# Mutating an antibody against a bacterial NIPSNAP protein

The target is a bacterial NIPSNAP domain-containing protein: MSIARVTMVEYKEEGTMEILEKVYGEYRDEWFPNLEQVINIKTGPTTAISIALYPSFEEAEKNLAGRDKMVKVLEPHIKEQFYYEG

The starting antibody Fv (numbered sequentially along each chain, with H: for heavy, L: for light and no prefix for target residues): VH: EVQLVQSGAEVKKPGESLKISCKGSGYSNSIYTIGWVRQMPGKGLEWMGMILPTVGDTRYSPSFQGQVTISADKSITTAYLQWSSLKASDTAMYYCARKDFSDSDAVFDPWGQGTLVTVSS VL: DIVMTQTPLSSPVTLGQPASISCRSSQSLVKGDGNTYLSWLQQRPGQPPRLLIYKASNRFSGVPDRFSGSGAGTDFTLKISRVEAEDVGVYYCMQDRNLRNTFGGGTKVEIK

Predicted structure:
């Protein structure tokens, strides 16, 4: 059964999500090789929900280095975020 | 108008170190990568590697892995290409190019004017 | 790494006549968005490279309409409909499909 990692985010500026999707598109194969699917839901001009699916918690943990790099890219542009998994 | 201005030509001897620069202007706090390209005299273009300055993430072509160091100082919008010990075979023109993810197309444009490095006894 | 093979190595042309340059990649340059990540660069004598065409067929800003790109997957063509003196130089294809960009070997266009 797949595991979901859910992030609720508010960005500092409009248009940030679109820029970050391009960065994600370039780095996905190297930073997130174990990712089954990601669902990005724009909930407002500066707000979004991202749902990342992995085969298991074990497989999700293999992407921690890539996630840390993506977090550093995101960090200057995030006003607030919330994270959980199950 | 975004421009990349590279440091001036260098004449060096084998065994010396060198750090050349690629400074962006016209700017932004945008997310971008800087690529480095070598062109040996009379030869074609060779991709050396790139850096994402936001995180310091680098990628090197296999031919250049371990041969050069790519780095950046985001605070002054400058990327660097660095050798710890130059060889005569490092004689070449070196270009930088920028891909800005805030641009709709996210392509390598602009290119720097080039830095000629000559390594000879 | 993705190998890019260009032909011809040299293309001498009569002023005002067309030129056609081919590029082949060792694997598909199409990504999940359906776009083909192939660029064409021009390098005039003594100058840095400049972007002409991106995503196989899109002309970059400021590039004359006599330049056109075509192809998909692994086989690509750059055409110059009427070669002018300023078009002398070396043309490179470049793949931007992954983080390890690679170039074709280049095609020298010159006036005969």
């Amino acid at each position: 059964m797949s595991i979901a990692r859910v992030t609720m985010v508010e960005y500092k500026e409009e248009g940030t999500m679109e820029i970050l999707e391009k960065v994600y598109g370039e780095y996905r194969d190297e930073w997130f090789p174990n990712l089954e699917q990601v669902i990005n839901i724009k909930t407002g001009p500066t707000t979004a929900i991202s749902i990342a699916l992995y085969p298991s918690f074990e497989e999700a943990e293999k992407n921690l280095a890539g996630r840390d790099k993506m977090v550093k890219v995101l960090e200057p542009h995030i006003k607030e975020q919330f994270y959980y998994e199950g | 108008e975004v421009q990349l201005v590279q440091s001036g030509a260098e004449v060096k001897k084998p065994g010396e170190s060198l750090k050349i620069s690629c400074k962006g202007s016209g700017y932004s706090n945008s997310i971008y990568t800087i690529g480095w390209v070598r062109q040996m005299p009379g030869k074609g273009l060779e991709w050396m590697g790139m850096i994402l300055p936001t995180v310091g993430d680098t990628r090197y072509s296999p031919s250049f892995q371990g041969q050069v160091t790519i780095s950046a100082d985001k605070s002054i919008t400058t990327a660097y290409l660095q050798w710890s010990s130059l060889k005569a075979s490092d004689t070449a023109m070196y270009y930088c190019a920028r891909k800005d993810f805030s641009d709709s197309d996210a392509v390598f444009d602009p290119w720097g004017q080039g830095t000629l490095v000559t390594v000879s006894s | 790494d993705i190998v890019m093979t260009q032909t011809p190595l040299s293309s001498p042309v009569t002023l005002g006549q067309p030129a056609s340059i081919s590029c082949r990649s060792s694997q598909s340059l199409v990504k999940g968005d359906g776009n083909t990540y192939l660029s064409w660069l021009q390098q005039r004598p003594g100058q840095p490279p400049r972007l002409l065409i991106y995503k196989a067929s899109n002309r970059f800003s400021g590039v004359p309409d006599r330049f056109s790109g075509s192809g998909a997957g692994t086989d690509f063509t750059l055409k110059i409909s009427r070669v002018e003196a300023e078009d002398v130089g070396v043309y490179y294809c470049m793949q931007d499909r992954n983080l390890r960009n690679t170039f074709g070997g280049g095609t020298k266009v010159e006036i005969k």

All structures and binding effects here come from computation, not measurement.

## H:V55A/H:S102A

H:V55 rests against K72 and V73, and H:S102 against I19. What happens when both become alanine?

Result: The pair is predicted to boost binding and becomes the template, the design that further mutations build on. H:A55 now meets W31 and K69, H:A102 keeps I19, and H:D57 gains packing against K69. The smaller side chain at H:55 may let its loop settle closer.

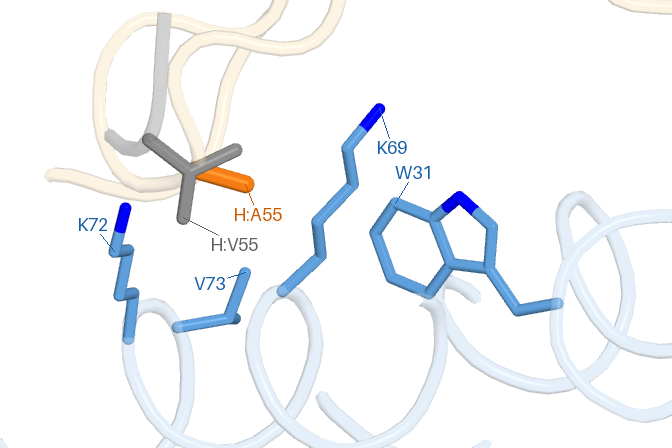
H:V55A near W31, K69, K72 and V73, with the old side chain gray, the new one orange and target residues blue. Here and below, any dashes link polar atoms that lie close in one sampled model; the text goes by what most predictions agree on, which may be fewer bonds.

## H:F101L/L:L99I

H:F101 lies across K22, V23 and E26, while L:L99 touches E26 and Y27. How do other hydrophobic residues compare?

Result: This mutant is a poorer predicted binder. H:L101 loses K22 and H:I31 loses I19, although L:I99 adds E30. Leucine probably covers the helix less fully than a ring.

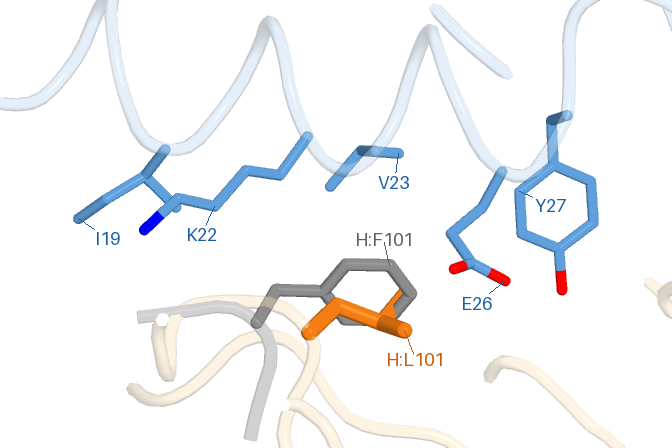
H:F101L beside I19, K22, V23, E26 and Y27.

## H:I31Q/H:T54I/H:K99H

H:I31 touches I19, V73 and H77, H:T54 touches V73, and H:K99 forms a salt bridge with E26. What if all three change?

Result: Predicted binding is greatly diminished, and the antibody cannot be placed reliably. Losing a hydrophobic contact or the charge facing E26 could explain it, since histidine is mostly neutral.

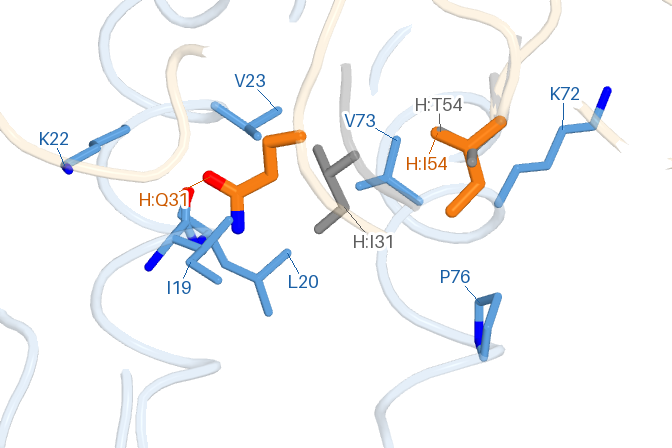
H:I31Q and H:T54I overlaid on the template's pose, near I19, V23 and V73.

## H:T54V/H:A102S/L:R100T

H:T54 contacts V73, H:A102 contacts I19, and L:R100 pairs with the charge of E30. What do these substitutions do?

Result: Predicted binding is about the same, so the template stays. H:V54 keeps V73, H:S102 only grazes I19 and K22, and L:T100 makes no lasting contact. The light chain's salt bridge looks dispensable, perhaps because H:R59 also pairs with E30.

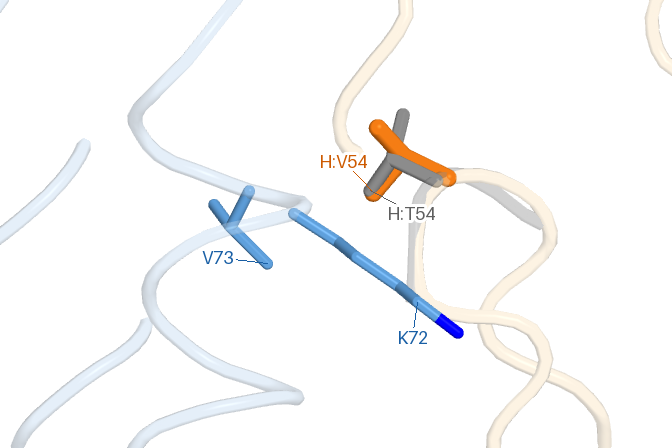
H:T54V beside K72 and V73.

## H:A55V/H:A102S/H:S104P

H:A55 sits against W31 and K69, H:A102 touches I19, and H:S104 brushes K22. What if the alanines revert and a proline joins them?

Result: The combination is predicted to diminish binding. H:V55 adds K72, but H:D57 stops packing against K69, while the other mutated positions keep their contacts. Valine's branch may crowd out H:D57.

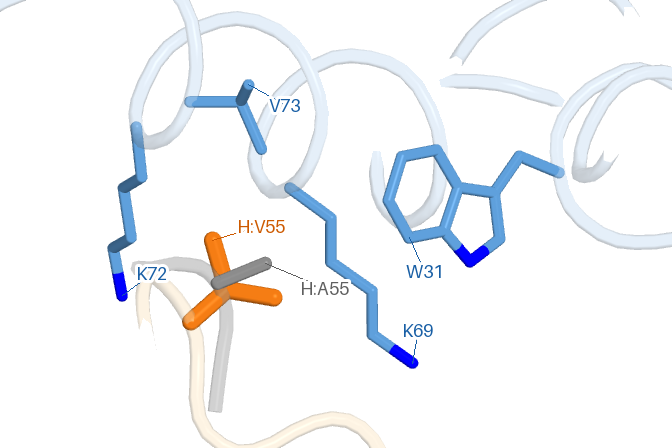
H:A55V among W31, K69, K72 and V73.

## H:A55D/H:A102I

How does the antibody fare with an acid replacing H:A55, against W31 and K69, and a larger hydrophobe replacing H:A102, against I19?

Result: It is a far poorer predicted binder, with no dependable pose. Burying a charge beside W31 and crowding I19 are both plausible causes.

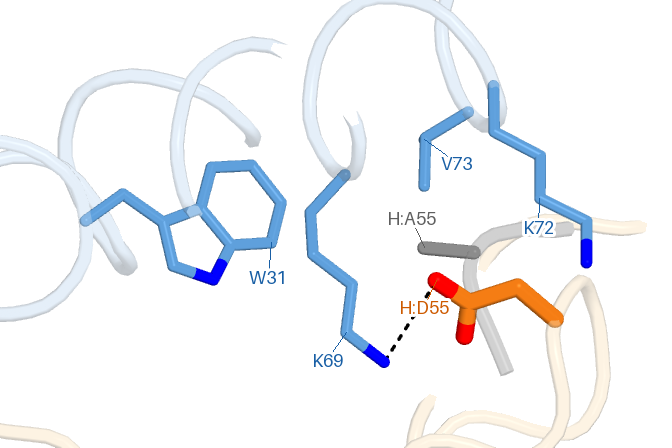
H:A55D with W31, K69, K72 and V73.

## H:I31W/H:S104K

H:I31 lies against I19, V73 and H77, and H:S104 hardly reaches K22. Do larger side chains make a difference?

Result: Predicted binding is essentially unchanged, and the template is retained. H:W31 adds T16 and L20, while H:K104 remains peripheral. There seems to be room for a large ring, but extra contact brings no evident gain.

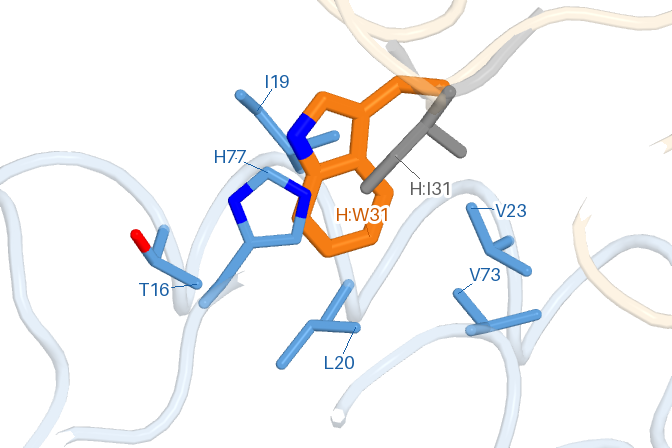
H:I31W near T16, I19, L20, V73 and H77.

## H:A55V/H:F101Y/H:A102T

H:A55 meets W31 and K69, H:F101 spans K22, V23 and E26, and H:A102 meets I19. What if each grows a little?

Result: A poorer predicted binder emerges. H:Y101 adds a hydrogen bond to E26, and H:T102 keeps I19. However, H:V55 again reaches K72 as H:D57 loses its packing on K69, strengthening the suspicion that valine is too bulky.

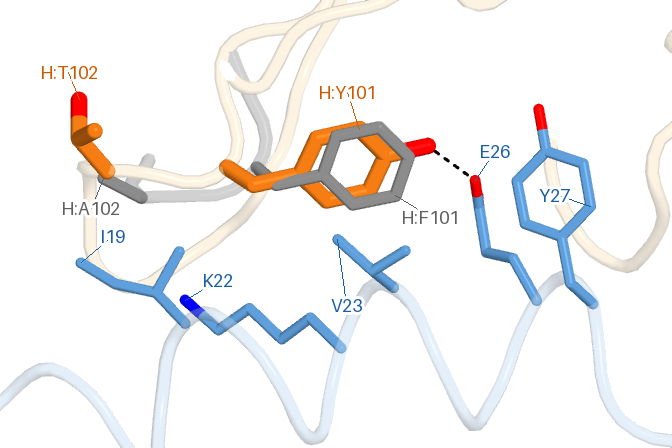
H:F101Y and H:A102T beside I19, K22, V23 and E26.

## H:L52V/H:R59Y/H:S104M

H:L52 nestles against Y27 and W31, H:R59 forms a salt bridge with E30, and H:S104 skims K22. What follows from replacing them?

Result: These mutations are predicted to diminish binding sharply, and no trustworthy pose remains. Valine may fall short of the aromatic pair, and tyrosine cannot form a salt bridge, but their effects cannot be separated.

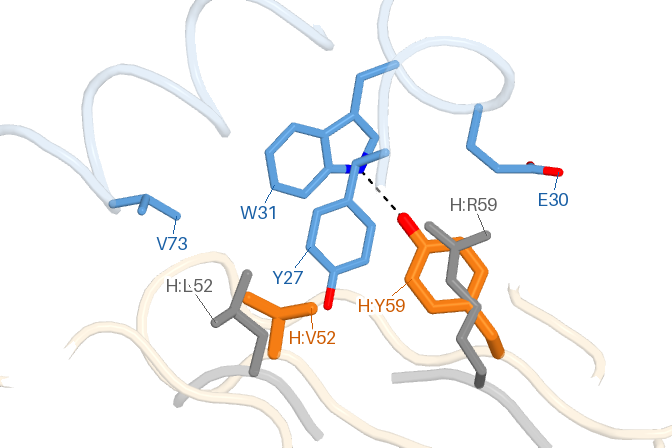
H:R59Y and H:L52V near Y27, E30 and W31.

## H:S30R/H:A55G/H:F101N

H:S30 grazes H77, H:A55 contacts W31 and K69, and H:F101 covers K22, V23 and E26. What if the first lengthens and the others shrink?

Result: Predicted binding diminishes, and the pose shifts. H:R30 finds no stable partner, H:G55 only brushes K72, and H:N101 trades its packing for a backbone hydrogen bond to K22. H:L52 also loses W31, and H:D57 loses its packing and salt bridge with K69. The missing methyl and ring probably helped seat the loops.

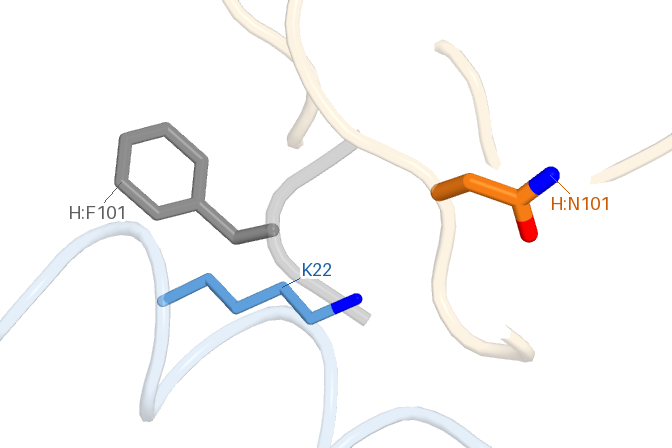
H:F101N beside K22, with the template overlaid on the new pose.

## H:A102Y/L:K31Y

H:A102 rests on I19, while L:K31 scarcely touches E26. How do tyrosines fare here?

Result: The mutant is a poorer predicted binder. Its placement is too uncertain for contacts to explain why, though tyrosine may be too large beside I19.

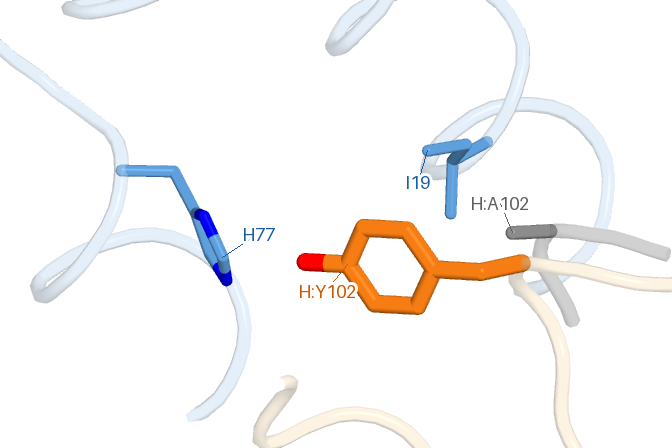
H:A102Y near I19 and H77.

## H:T54D/H:R59H

H:T54 lies against V73, and H:R59 makes both packing and a salt bridge with E30. What does a shift toward negative charge do?

Result: It is predicted to boost binding, and this mutant becomes the template. H:D54 keeps V73, and H:H59 touches E30 without the salt bridge. The contacts don't explain the gain, but a more negative loop may suit nearby K69 and K72.

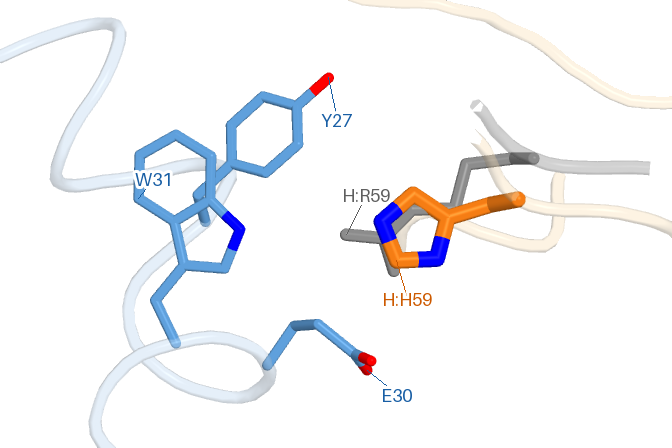
H:R59H beside Y27, E30 and W31.

## H:H59R/H:D103Y

H:H59 touches E30, and H:D103 makes a backbone hydrogen bond to K22. What if arginine returns alongside a new tyrosine?

Result: The pair is predicted to diminish binding. H:R59 regains the E30 salt bridge but lies near the like charge of K69. Both H:Y103 and H:F101 lose backbone hydrogen bonds to K22, and L:K31 loses its bond to the G25 backbone. Packing on E26 passes from H:K99 to L:L99. The disturbed hydrogen bonds are a likely cost.

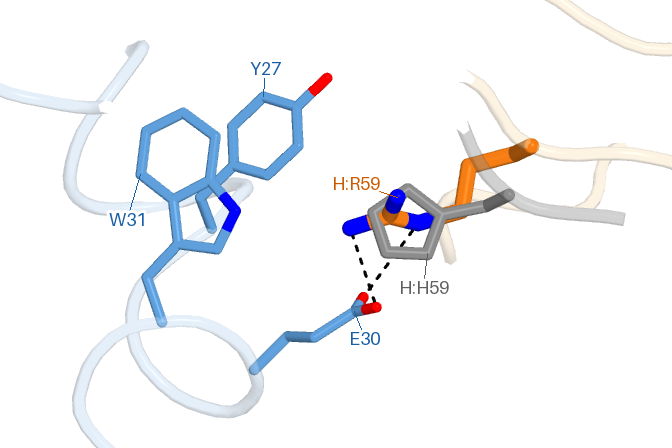
H:H59R with Y27, E30 and W31.

## H:L52M/H:A55E/H:A102D

H:L52 contacts Y27 and W31, H:A55 contacts W31 and K69, and H:A102 contacts I19. How do a methionine and two acids compare?

Result: They make a much poorer predicted binder. H:M52 exchanges W31 for V23, H:E55 loses K69, H:D54 loses V73, and H:D57 loses its packing and hydrogen bond with W31. H:D102 stays on I19, and H:S104 gains a backbone hydrogen bond to K22. Acids pressed against W31 and I19 probably shed water at a high cost.

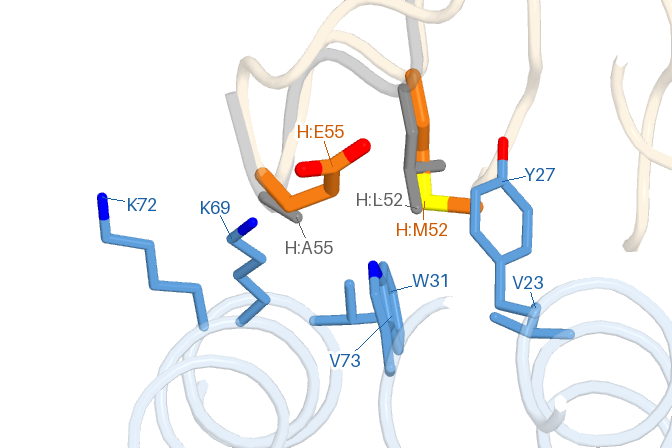
H:L52M and H:A55E near V23, Y27, W31 and K69.

## H:I34V/H:H59R/H:A106P

H:I34 has no consistent target contact, H:H59 touches E30, and H:A106 just reaches K22. How does arginine fare in this company?

Result: This is a better predicted binder and becomes the template. H:P106 packs against K22, H:D57 adds Y27, and H:V34 stays off the interface. H:R59 restores the E30 salt bridge, again near K69. Proline may steady its loop, and arginine's presence here suggests that H:D103Y caused the earlier setback.

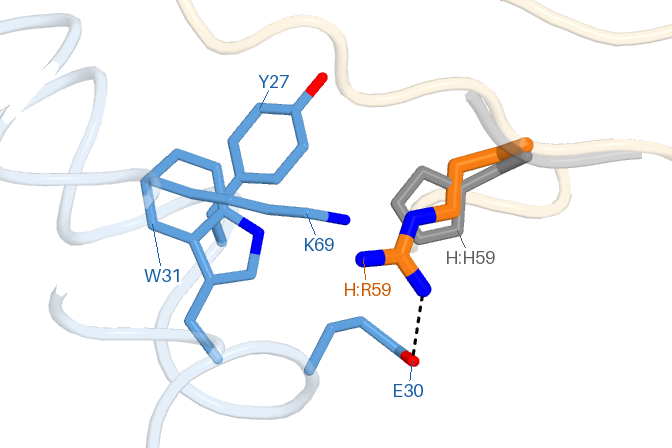
H:H59R beside Y27, E30, W31 and K69.

## The final design: H:I34V/H:T54D/H:V55A/H:S102A/H:A106P

The last template is the best design overall: VH: EVQLVQSGAEVKKPGESLKISCKGSGYSNSIYTVGWVRQMPGKGLEWMGMILPDAGDTRYSPSFQGQVTISADKSITTAYLQWSSLKASDTAMYYCARKDFADSDPVFDPWGQGTLVTVSS VL: DIVMTQTPLSSPVTLGQPASISCRSSQSLVKGDGNTYLSWLQQRPGQPPRLLIYKASNRFSGVPDRFSGSGAGTDFTLKISRVEAEDVGVYYCMQDRNLRNTFGGGTKVEIK

It is a far better predicted binder than the starting antibody, with moderate confidence in its modelled interface.

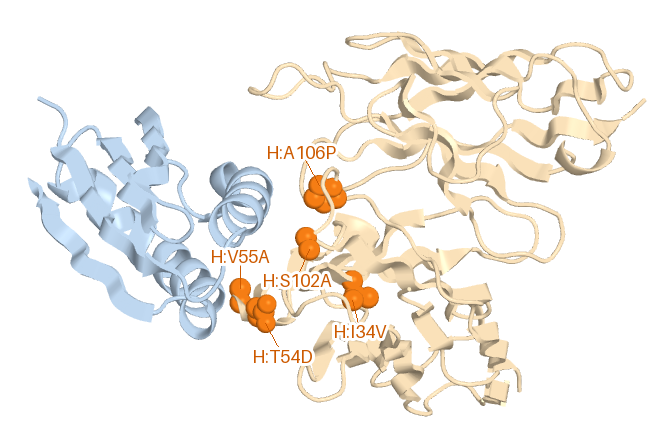
The final complex, with the target pale blue, the antibody pale orange and side chains that differ from the start as orange spheres.

## What this target wants

Because mutations come in groups, preferences at single positions are inferences. The predictions favor hydrophobic cover on the target's helices: H:L52 on Y27 and W31, H:F101 across K22, V23 and E26, and isoleucine or tryptophan at H:31 by I19, V73 and H77. They also favor small residues nearby, namely alanine at H:55 against W31 and K69, and alanine or perhaps serine at H:102 against I19.

The favored polar contacts pair H:D57 with W31 and K69, H:K99 with E26, and H:F101 and H:D103 with K22 through backbone hydrogen bonds. Either arginine or histidine at H:59 can face E30, while H:D54 by V73 and H:P106 on K22 each accompany a predicted gain.

The predictions disfavor mutants with valine, glycine or an acid at H:55, bulky or acidic residues at H:102, or replacements for H:L52, H:K99, H:F101 or H:D103. Keeping the loops seated appears to matter more than adding contacts.